The target is a SpoVT/AbrB family transcription regulator, possibly a single domain of it.

Target sequence: MEESNMAEEVLLRFHAKISSGGRITLPETSRKYLKLKNGDFVKIRVKKVKFDESKLTIRRISEAVVYGKVASRGQITIPKHIMQALGLREGDIVEVDLLEFSYAPS

Starting nanobody, numbered sequentially along the chain: QVQLVESGGGLVQAGGSLRLSCAASGSILFINAMGWYRQAPGKERELVAAIISNLLTYYADSVKGRFTISRDNAKNTVYLQMNSLKPEDTAVYYCNFLVLLRGNTRGDDEKYWGKGTPVTVSS

Co-folded model of the target and the binder:
């Protein structure tokens, strides 16, 4: 029996600058659209990217899947070991694909 | 799937201004980047200006200070305001979008091109 794979389809995408503590912010418009709140859970694909303005292209260098909890103001923490594995630092821009989400129990 | 429609080209005197528009329609999940290219007769197509997501803006050296790229997210539209036009700006201007289509599972962008809008700058 094959289970449905909801994580395969990209539900939404955003680009974010990594702030202190490995934090990225899910945009307010996206949070409103999906009704995501503090405490909810997300599965995201985080990609290290490089923009090539000479050809209007985005080069994807590396990626990892992160299971995160939405914190205040829509912040999601990229774990330190993932930051290290992808070669990401505070101030870097990442491409983020939301693959799954679930609401926290009330 | 996605169609790009340019408008706003034409004939203008040197020193004049034009505003180009390019609107995208179709099954779009996310627009990763939007840009304007130009190609003069006998020359290679060159990138003139681009917006990458909503984070970065690029201009070719030859147009810095004279051209401004902007977007209207609600209309999936990019604009190019061209001021202080020179004869060397004469070209066909093409918009180019990098688009993530709805239903995509790999997250790969697809490129779409407009048909081009001619701009002629007379001396």
């Amino acid at each position: 029996m094959e289970e449905s794979n909801m994580a395969e389809e990209v539900l939404l995408r955003f680009h974010a600058k990594i702030s202190s503590g490995g934090r990225i912010t899910l945009p307010e418009t996206s949070r409103k659209y999906l009704k995501l709140k503090n405490g909810d859970f997300v599965k995201i694909r985080v990609k290290k990217v490089k923009f090539d303005e000479s050809k209007l292209t985005i080069r994807r260098i590396s990626e990892a899947v992160v299971y995160g909890k939405v914190a205040s103001r829509g912040q999601i923490t990229i774990p330190k070991h993932i930051m290290q594995a992808l070669g990401l630092r505070e101030g870097d821009i990442v491409e983020v694909d939301l693959l799954e989400f679930s609401y926290a129990p009330s | 799937q996605v169609q790009l429609v340019e408008s706003g080209g034409g004939l203008v005197q040197a020193g004049g201004s034009l505003r180009l528009s390019c609107a995208a329609s179709g099954s779009i999940l996310f627009i990763n980047a939007m840009g304007w290219y130009r190609q003069a007769p006998g020359k290679e197509r060159e990138l003139v200006a681009a917006i990458i997501s909503n984070l970065l803006t690029y201009y070719a050296d030859s147009v810095k200070g004279r051209f401004t790229i902007s977007r209207d997210n609600a209309k999936n539209t990019v604009y190019l305001q061209m001021n202080s036009l020179k004869p060397e700006d004469t070209a066909v201007y093409y918009c180019n979008f990098l688009v993530l289509l709805r239903g995509n599972t790999r997250g790969d962008d697809e490129k779409y091109w407009g048909k081009g809008t001619p701009v002629t700058v007379s001396s």

All structures and binding effects here are computed predictions, not experimental measurements.

The first mutant is p.Arg106Trp, in CDR3, where the binder's arginine grazes target Arg45 and Lys47. Summary of the prediction: a setback relative to the starting design, which remains the reference. Tryptophan also only skims those residues, while binder Thr105 loses target Glu9. The ring probably adds bulk without finding a surface to bury against.

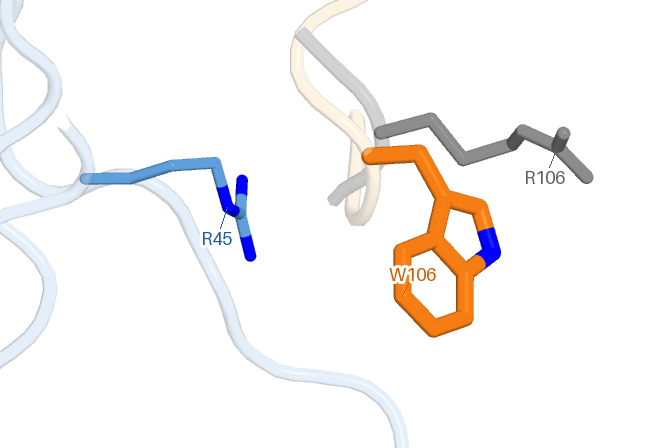
The p.Arg106Trp site beside target Arg45, with the old side chain gray, the new one orange and target residues blue. Throughout, dashed lines are the polar contacts of just the one model drawn; the text counts only contacts that most of the models share.

In p.Asn104Asp + p.Arg106Tyr, that arginine changes along with CDR3 Asn104, whose backbone hydrogen-bonds to the backbone of target Val10. This mutant is predicted to bind less avidly than the reference. The bond disappears, tyrosine merely brushes target Lys47, and binder Asp109 sits near the like-charged target Glu95. Making the loop more negative may hurt, though neither mutation can be singled out.

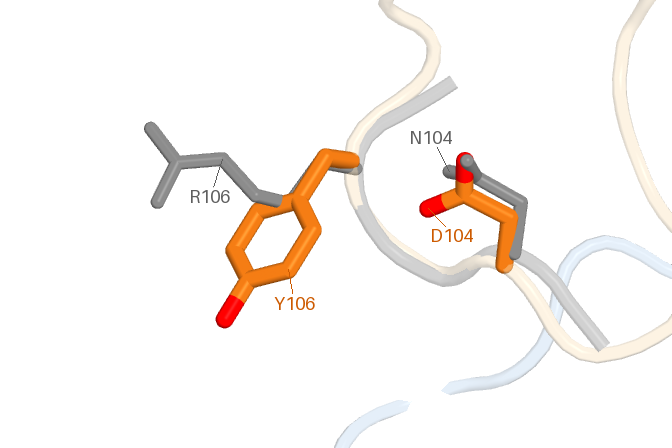
The p.Asn104Asp + p.Arg106Tyr sites, with no target residue near enough to draw.

The mutation p.Leu29Pro replaces a CDR1 leucine that rests against target Val10, Leu11 and Leu12. Bottom line: much poorer predicted binding. No reliable bound arrangement emerges. Proline probably both shortens the hydrophobic reach and constrains the loop's backbone.

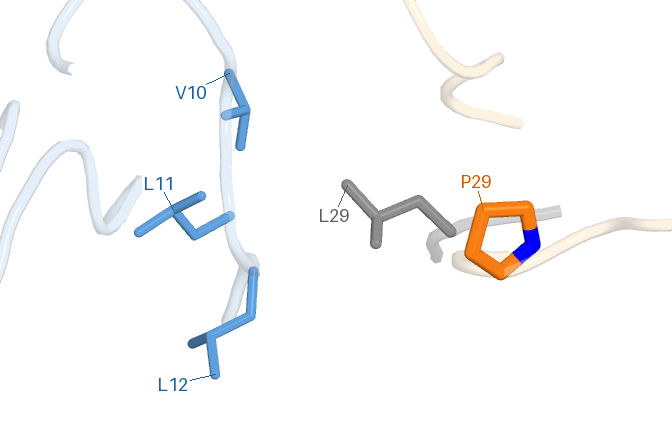
The p.Leu29Pro mutant overlaid on the reference pose, with target Val10, Leu11 and Leu12.

Next, p.Gly103Arg + p.Asp109Tyr alters two CDR3 residues: Gly103 lightly touches target Glu9, and Asp109 forms salt bridges with target Arg13 and Arg60. Were the binder to take on both, the expected result would be a large loss of binding. The complex cannot be modelled with confidence. Removing the charge that pairs with both arginines is a plausible cause, but so is losing glycine's flexibility.

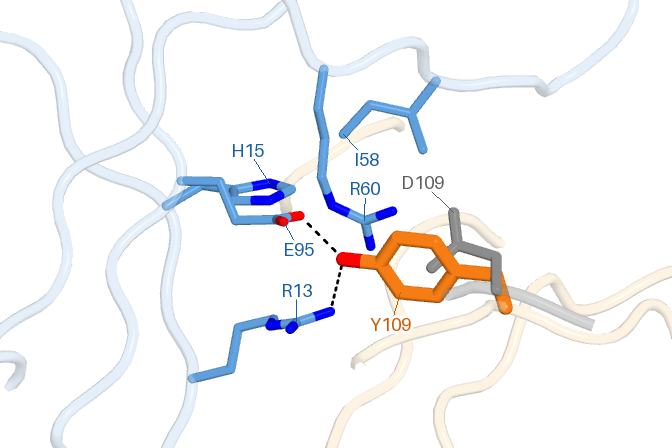
The p.Asp109Tyr site with target Arg13, His15, Ile58, Arg60 and Glu95.

The mutant p.Met34Thr + p.Thr105Arg is built from the same reference. CDR1 Met34 grazes target Leu56, while CDR3 Thr105 lies against target Glu8 and Glu9 and hydrogen-bonds through its backbone to Arg45. The mutant is predicted to be neither stronger nor weaker, and is not kept. Thr34 stays marginal, Arg105 contacts target Ala7 instead, and Asn104 loses its backbone bond. The contacts do not explain why these losses are tolerated.

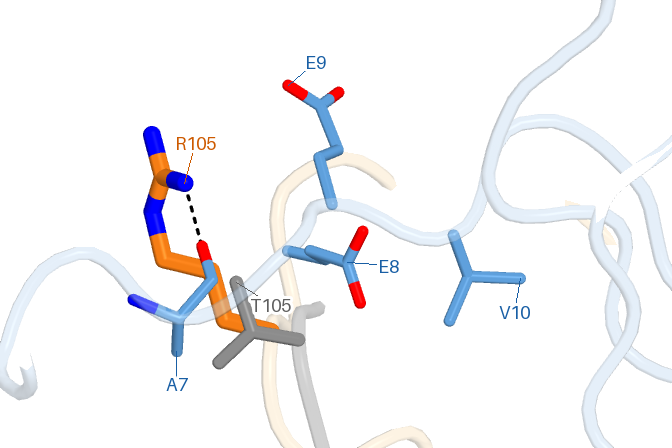
The p.Thr105Arg site with target Ala7, Glu8, Glu9 and Val10.

In CDR2, p.Leu55Ile + p.Leu56Tyr changes binder Leu55, which contacts target His15 and Ile93, and binder Leu56, which contacts target Phe51. Summary of the prediction: a neutral change, so the reference stands. Ile55 keeps Ile93 but leaves His15, and Tyr56 still meets Phe51. Preserving the hydrophobic contacts seems to be enough.

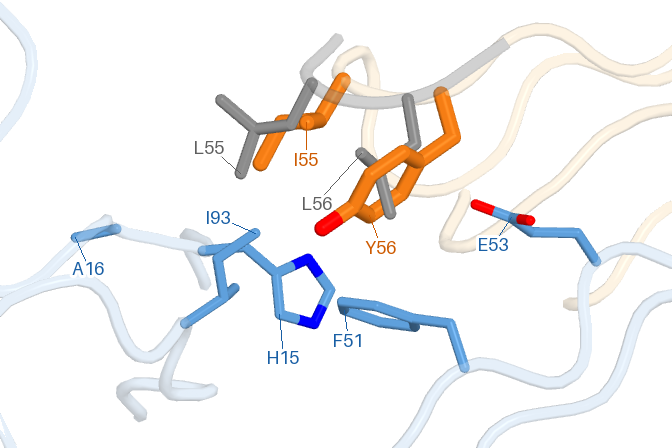
The p.Leu55Ile + p.Leu56Tyr sites with target His15, Ala16, Phe51, Glu53 and Ile93.

The mutation p.Gly107Asp adds a side chain to a CDR3 glycine whose backbone hydrogen-bonds to target Arg13. This mutant is predicted to bind less avidly than the reference. Aspartate forms salt bridges with target Arg13, Lys47 and Arg60, but also approaches target Glu95 and Asp97, and binder Asn32 loses its bond to Arg13. In this patch of mixed charge, repulsion and disturbed hydrogen bonding may outweigh the new pairings.

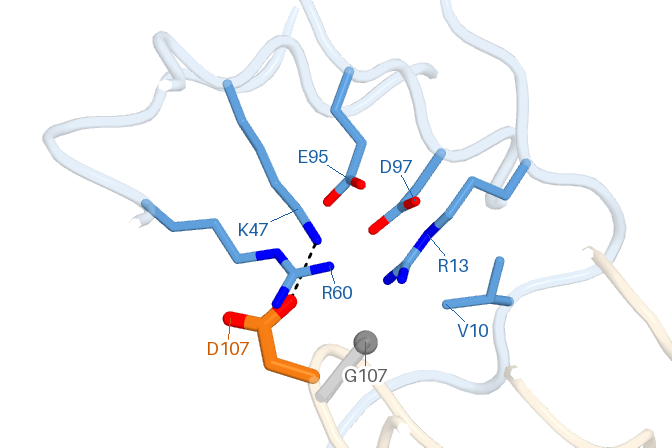
The p.Gly107Asp site with target Val10, Arg13, Lys47, Arg60, Glu95 and Asp97.

With p.Leu55Val + p.Tyr58His, CDR2 changes at the leucine touching target His15 and Ile93 and at the tyrosine lying against target Glu53. Bottom line: predicted binding is essentially unaffected, and the reference stays. Val55 retains Ile93, while His58 keeps Glu53 and hydrogen-bonds to its backbone. That bond may offset reduced packing, including binder Tyr37's against target Leu56.

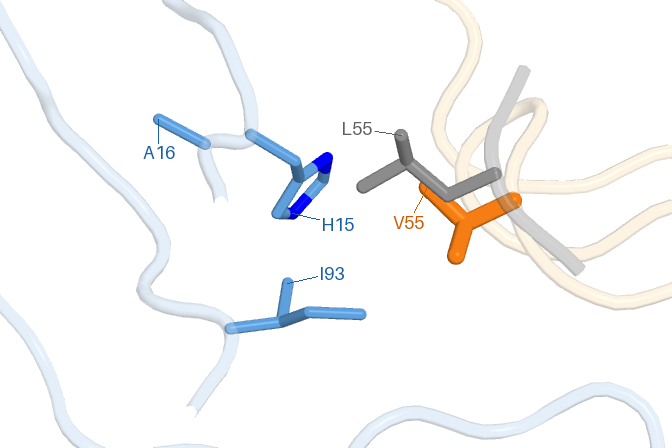
The p.Leu55Val site with target His15, Ala16 and Ile93.

The pair p.Tyr58Trp + p.Asn96Val alters the same tyrosine on target Glu53, plus CDR3 Asn96, which contacts target Leu56. Were the binder to adopt both, the predicted result would be improved binding, so this mutant becomes the reference. Both partners stay the same. Tryptophan offers a broader face, and valine puts a nonpolar group against leucine in place of an amide; either could account for the gain.

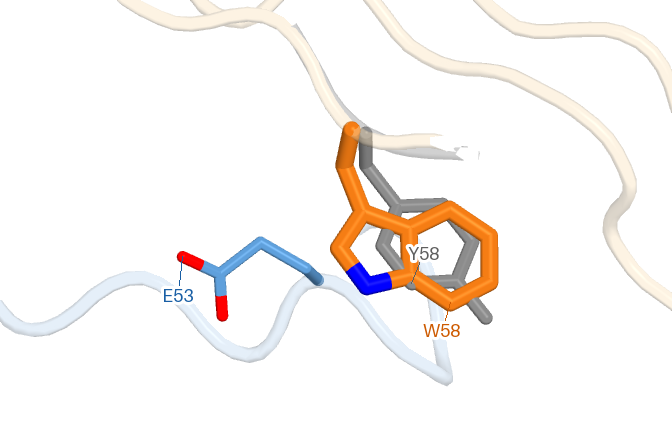
The p.Tyr58Trp site with target Glu53.

The mutant p.Leu29Phe + p.Leu55Ile is built from this new reference, where binder Leu29 touches target Val10 and Leu11, and Leu55 touches target Ile93. The mutant is predicted to be the weaker binder. Phe29 adds target Leu12, and Ile55 adds His15 and Ala16, but binder Asn32 and Leu100 both lose target Arg13. Since Ile55 was tolerated in another pairing, suspicion falls on the ring displacing its neighbours.

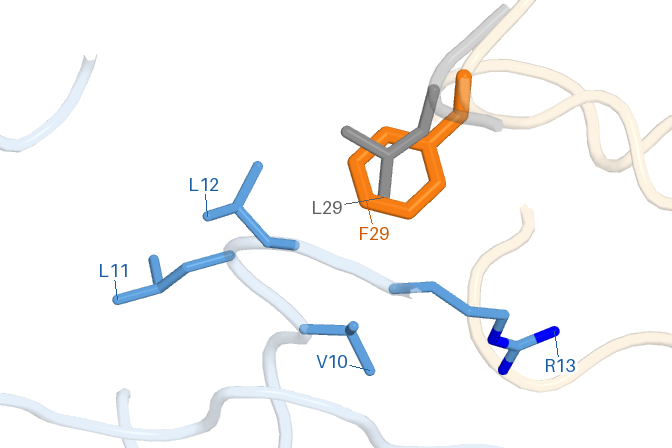
The p.Leu29Phe site with target Val10, Leu11, Leu12 and Arg13.

The mutation p.Thr57Pro changes a CDR2 residue with no stable target contact. Summary of the prediction: an improvement, and the mutant becomes the reference. Proline makes no stable contact either, but the surroundings shift: binder Ser53 gains target Phe51, Thr105 regains its bond to Arg45, and binder Leu55 and Leu56 lose target Ile93 and Phe51, respectively. The benefit is probably indirect, perhaps from stiffening CDR2 in a suitable shape.

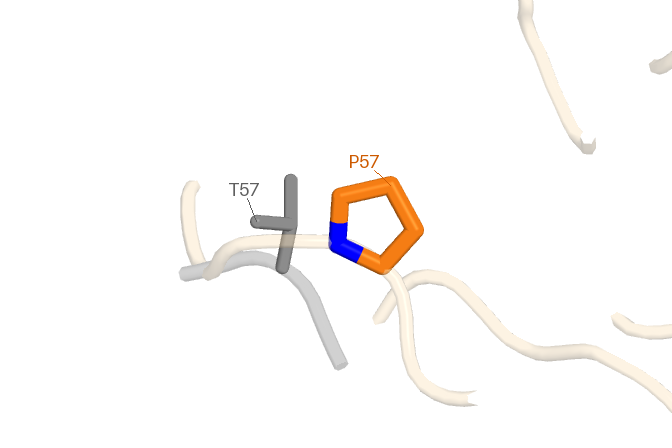
The p.Thr57Pro site, with no target residue close enough to show.

In p.Thr105Trp, the replaced CDR3 threonine lies along target Ala7, Glu8 and Glu9, its backbone bonded to Arg45. This mutant is expected to bind far less avidly than the reference. Tryptophan trades Ala7 for Met6 and loses the bond, while CDR1 and CDR2 shed contacts. Arginine lost that bond without an overall penalty, so the rigid bulk of the ring is the likelier problem.

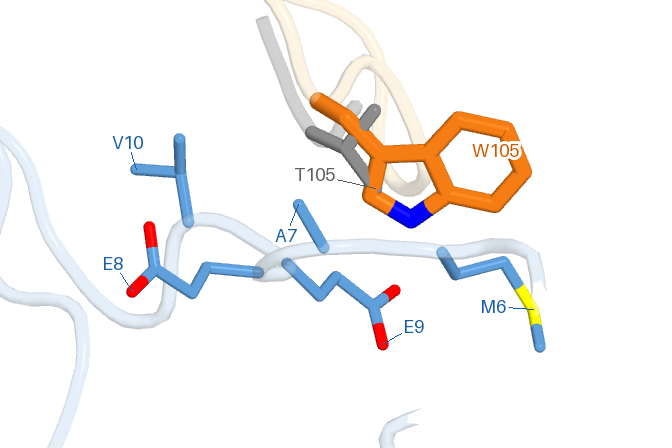
The p.Thr105Trp site with target Met6, Ala7, Glu8, Glu9 and Val10.

The pair p.Leu29Phe + p.Val96Asn changes the leucine on target Val10 and Leu11 and the valine on target Leu56. Bottom line: much poorer predicted binding. Phe29 again reaches Leu12, but binder Phe30 loses target Phe14 and His15. Asn96 still touches Leu56, while binder Ile52 no longer does. Crowding in CDR1 and renewed polarity beside Leu56 may both contribute.

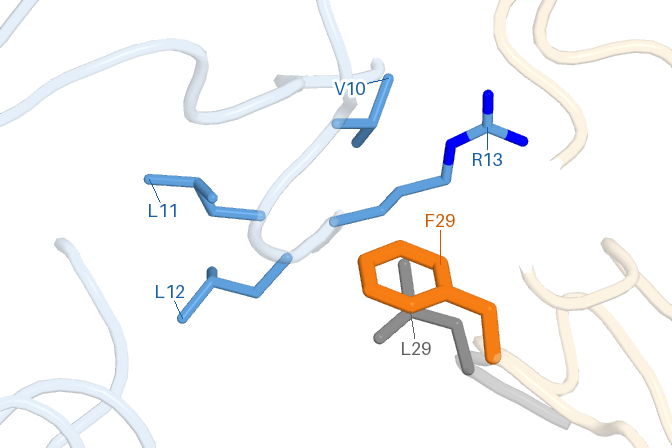
The p.Leu29Phe site in this pairing, with target Val10, Leu11, Leu12 and Arg13.

In p.Ile51Val + p.Leu98Ile, CDR2 Ile51 has no lasting target contact, and CDR3 Leu98 only skims target Leu56 and Thr57. Taking on both is predicted to improve binding, and this mutant becomes the reference. Val51 grazes target Leu56, and Ile98 settles against it, joined by framework Tyr37 and Leu47, although binder Ala33 lets go. Together, the mutations seem to give that leucine a snugger pocket.

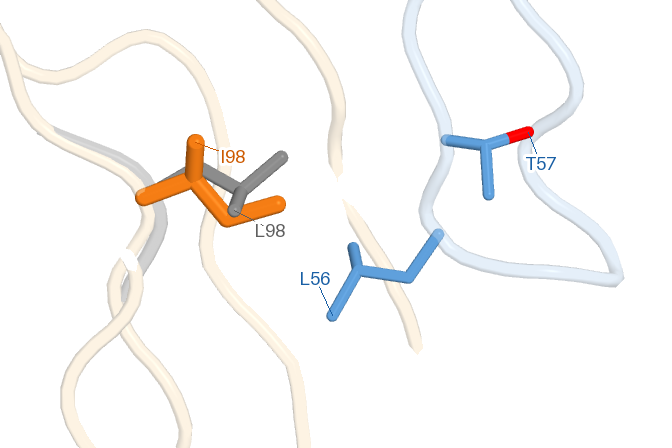
The p.Leu98Ile site with target Leu56 and Thr57.

The mutant p.Gly35Leu + p.Asn104Lys is built from that reference, in which CDR1 Gly35 just reaches target Leu56 and Asn104 shares a backbone bond with target Val10. The mutant is predicted to be much the weaker binder. Its placement on the target is uncertain. Leucine may fill the space that target Leu56 needs, though the lysine could also be responsible.

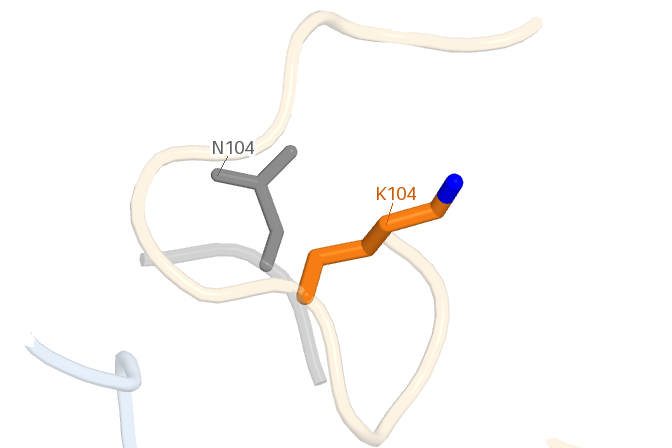
The p.Asn104Lys site, with no target residue within drawing range.

The pair p.Ile52Met + p.Asp109Glu changes CDR2 Ile52, which contacts target Phe51, Glu53, Leu56 and Ile58, and the aspartate bridging target Arg13 and Arg60. Summary of the prediction: a major setback. Met52 adds target Thr57, but binder Tyr37 and Leu47 lose Leu56. Glu109 keeps only the Arg60 bridge and approaches target Glu95. Both replacements may reach too far, despite their similar chemistry.

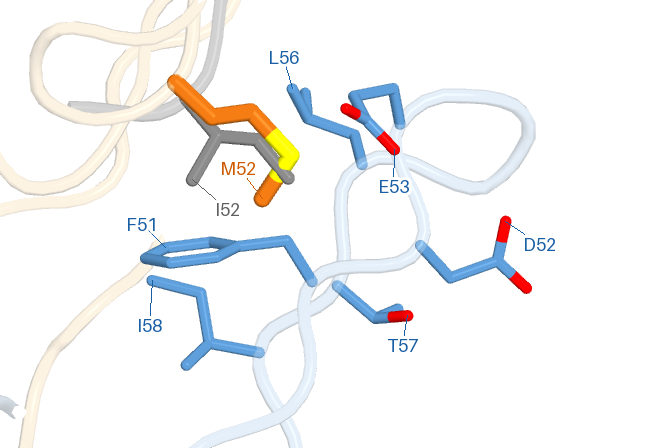
The p.Ile52Met site with target Phe51, Asp52, Glu53, Leu56, Thr57 and Ile58.

The mutation p.Ala50His enlarges a CDR2 alanine that lightly touches target Glu53 and Leu56. This mutant is expected to bind less avidly than the reference. Histidine presses against Leu56, but binder Ile52, Ser53 and Trp58 lose target Glu53, Phe51 and Ser54, respectively. The ring probably wedges the surfaces apart.

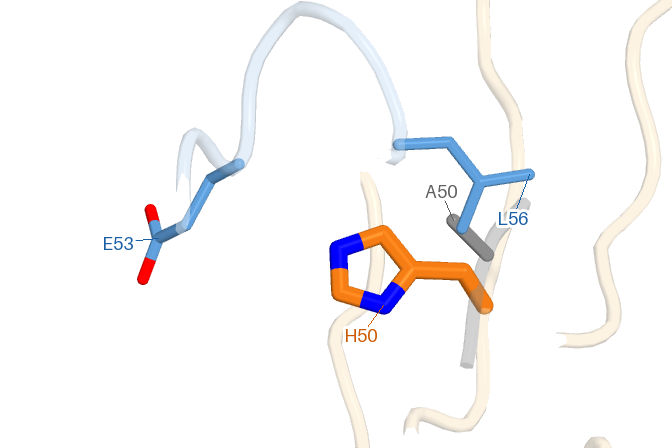
The p.Ala50His site with target Glu53 and Leu56.

The best design overall carries p.Ile51Val + p.Thr57Pro + p.Tyr58Trp + p.Asn96Val + p.Leu98Ile. It has a confidently modelled interface and is predicted to bind far better than the starting nanobody.

Final sequence: QVQLVESGGGLVQAGGSLRLSCAASGSILFINAMGWYRQAPGKERELVAAVISNLLPWYADSVKGRFTISRDNAKNTVYLQMNSLKPEDTAVYYCVFIVLLRGNTRGDDEKYWGKGTPVTVSS

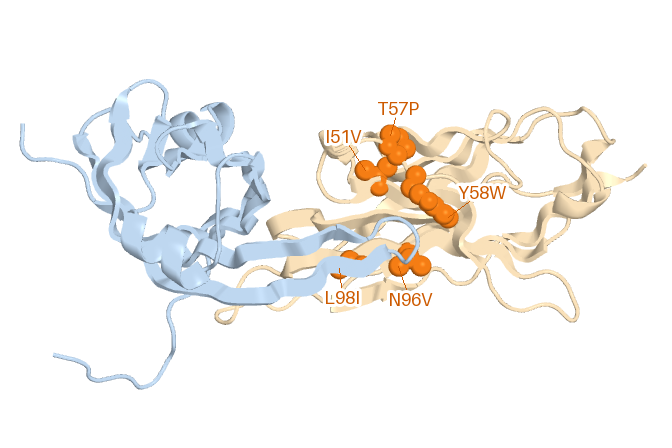
The final complex, with the target pale blue, the binder pale orange and the mutated side chains as orange spheres.

The predictions favor a close, largely nonpolar pocket around target Leu56, lined by binder Tyr37, Leu47, Ile52, Val96 and Ile98, with small residues at 35 and 50. Nearby, they favor Trp58 against target Glu53 and Ser54, supported by Pro57. Binder position 55 tolerates several branched hydrophobic side chains.

Along target Val10 to His15, the favored residues are Leu29 and Phe30, with Asn32 and Ser53 providing hydrogen bonds. In CDR3, the models favor retaining Gly107 and the short acidic Asp109, which pairs with target Arg13 and Arg60.

They disfavor proline at binder position 29, aromatic rings at 29, 50, 105 and 106, and acidic groups that reach toward target Glu95 and Asp97, though some of this evidence comes from paired mutations. A new contact is of little predicted value when it dislodges those around it.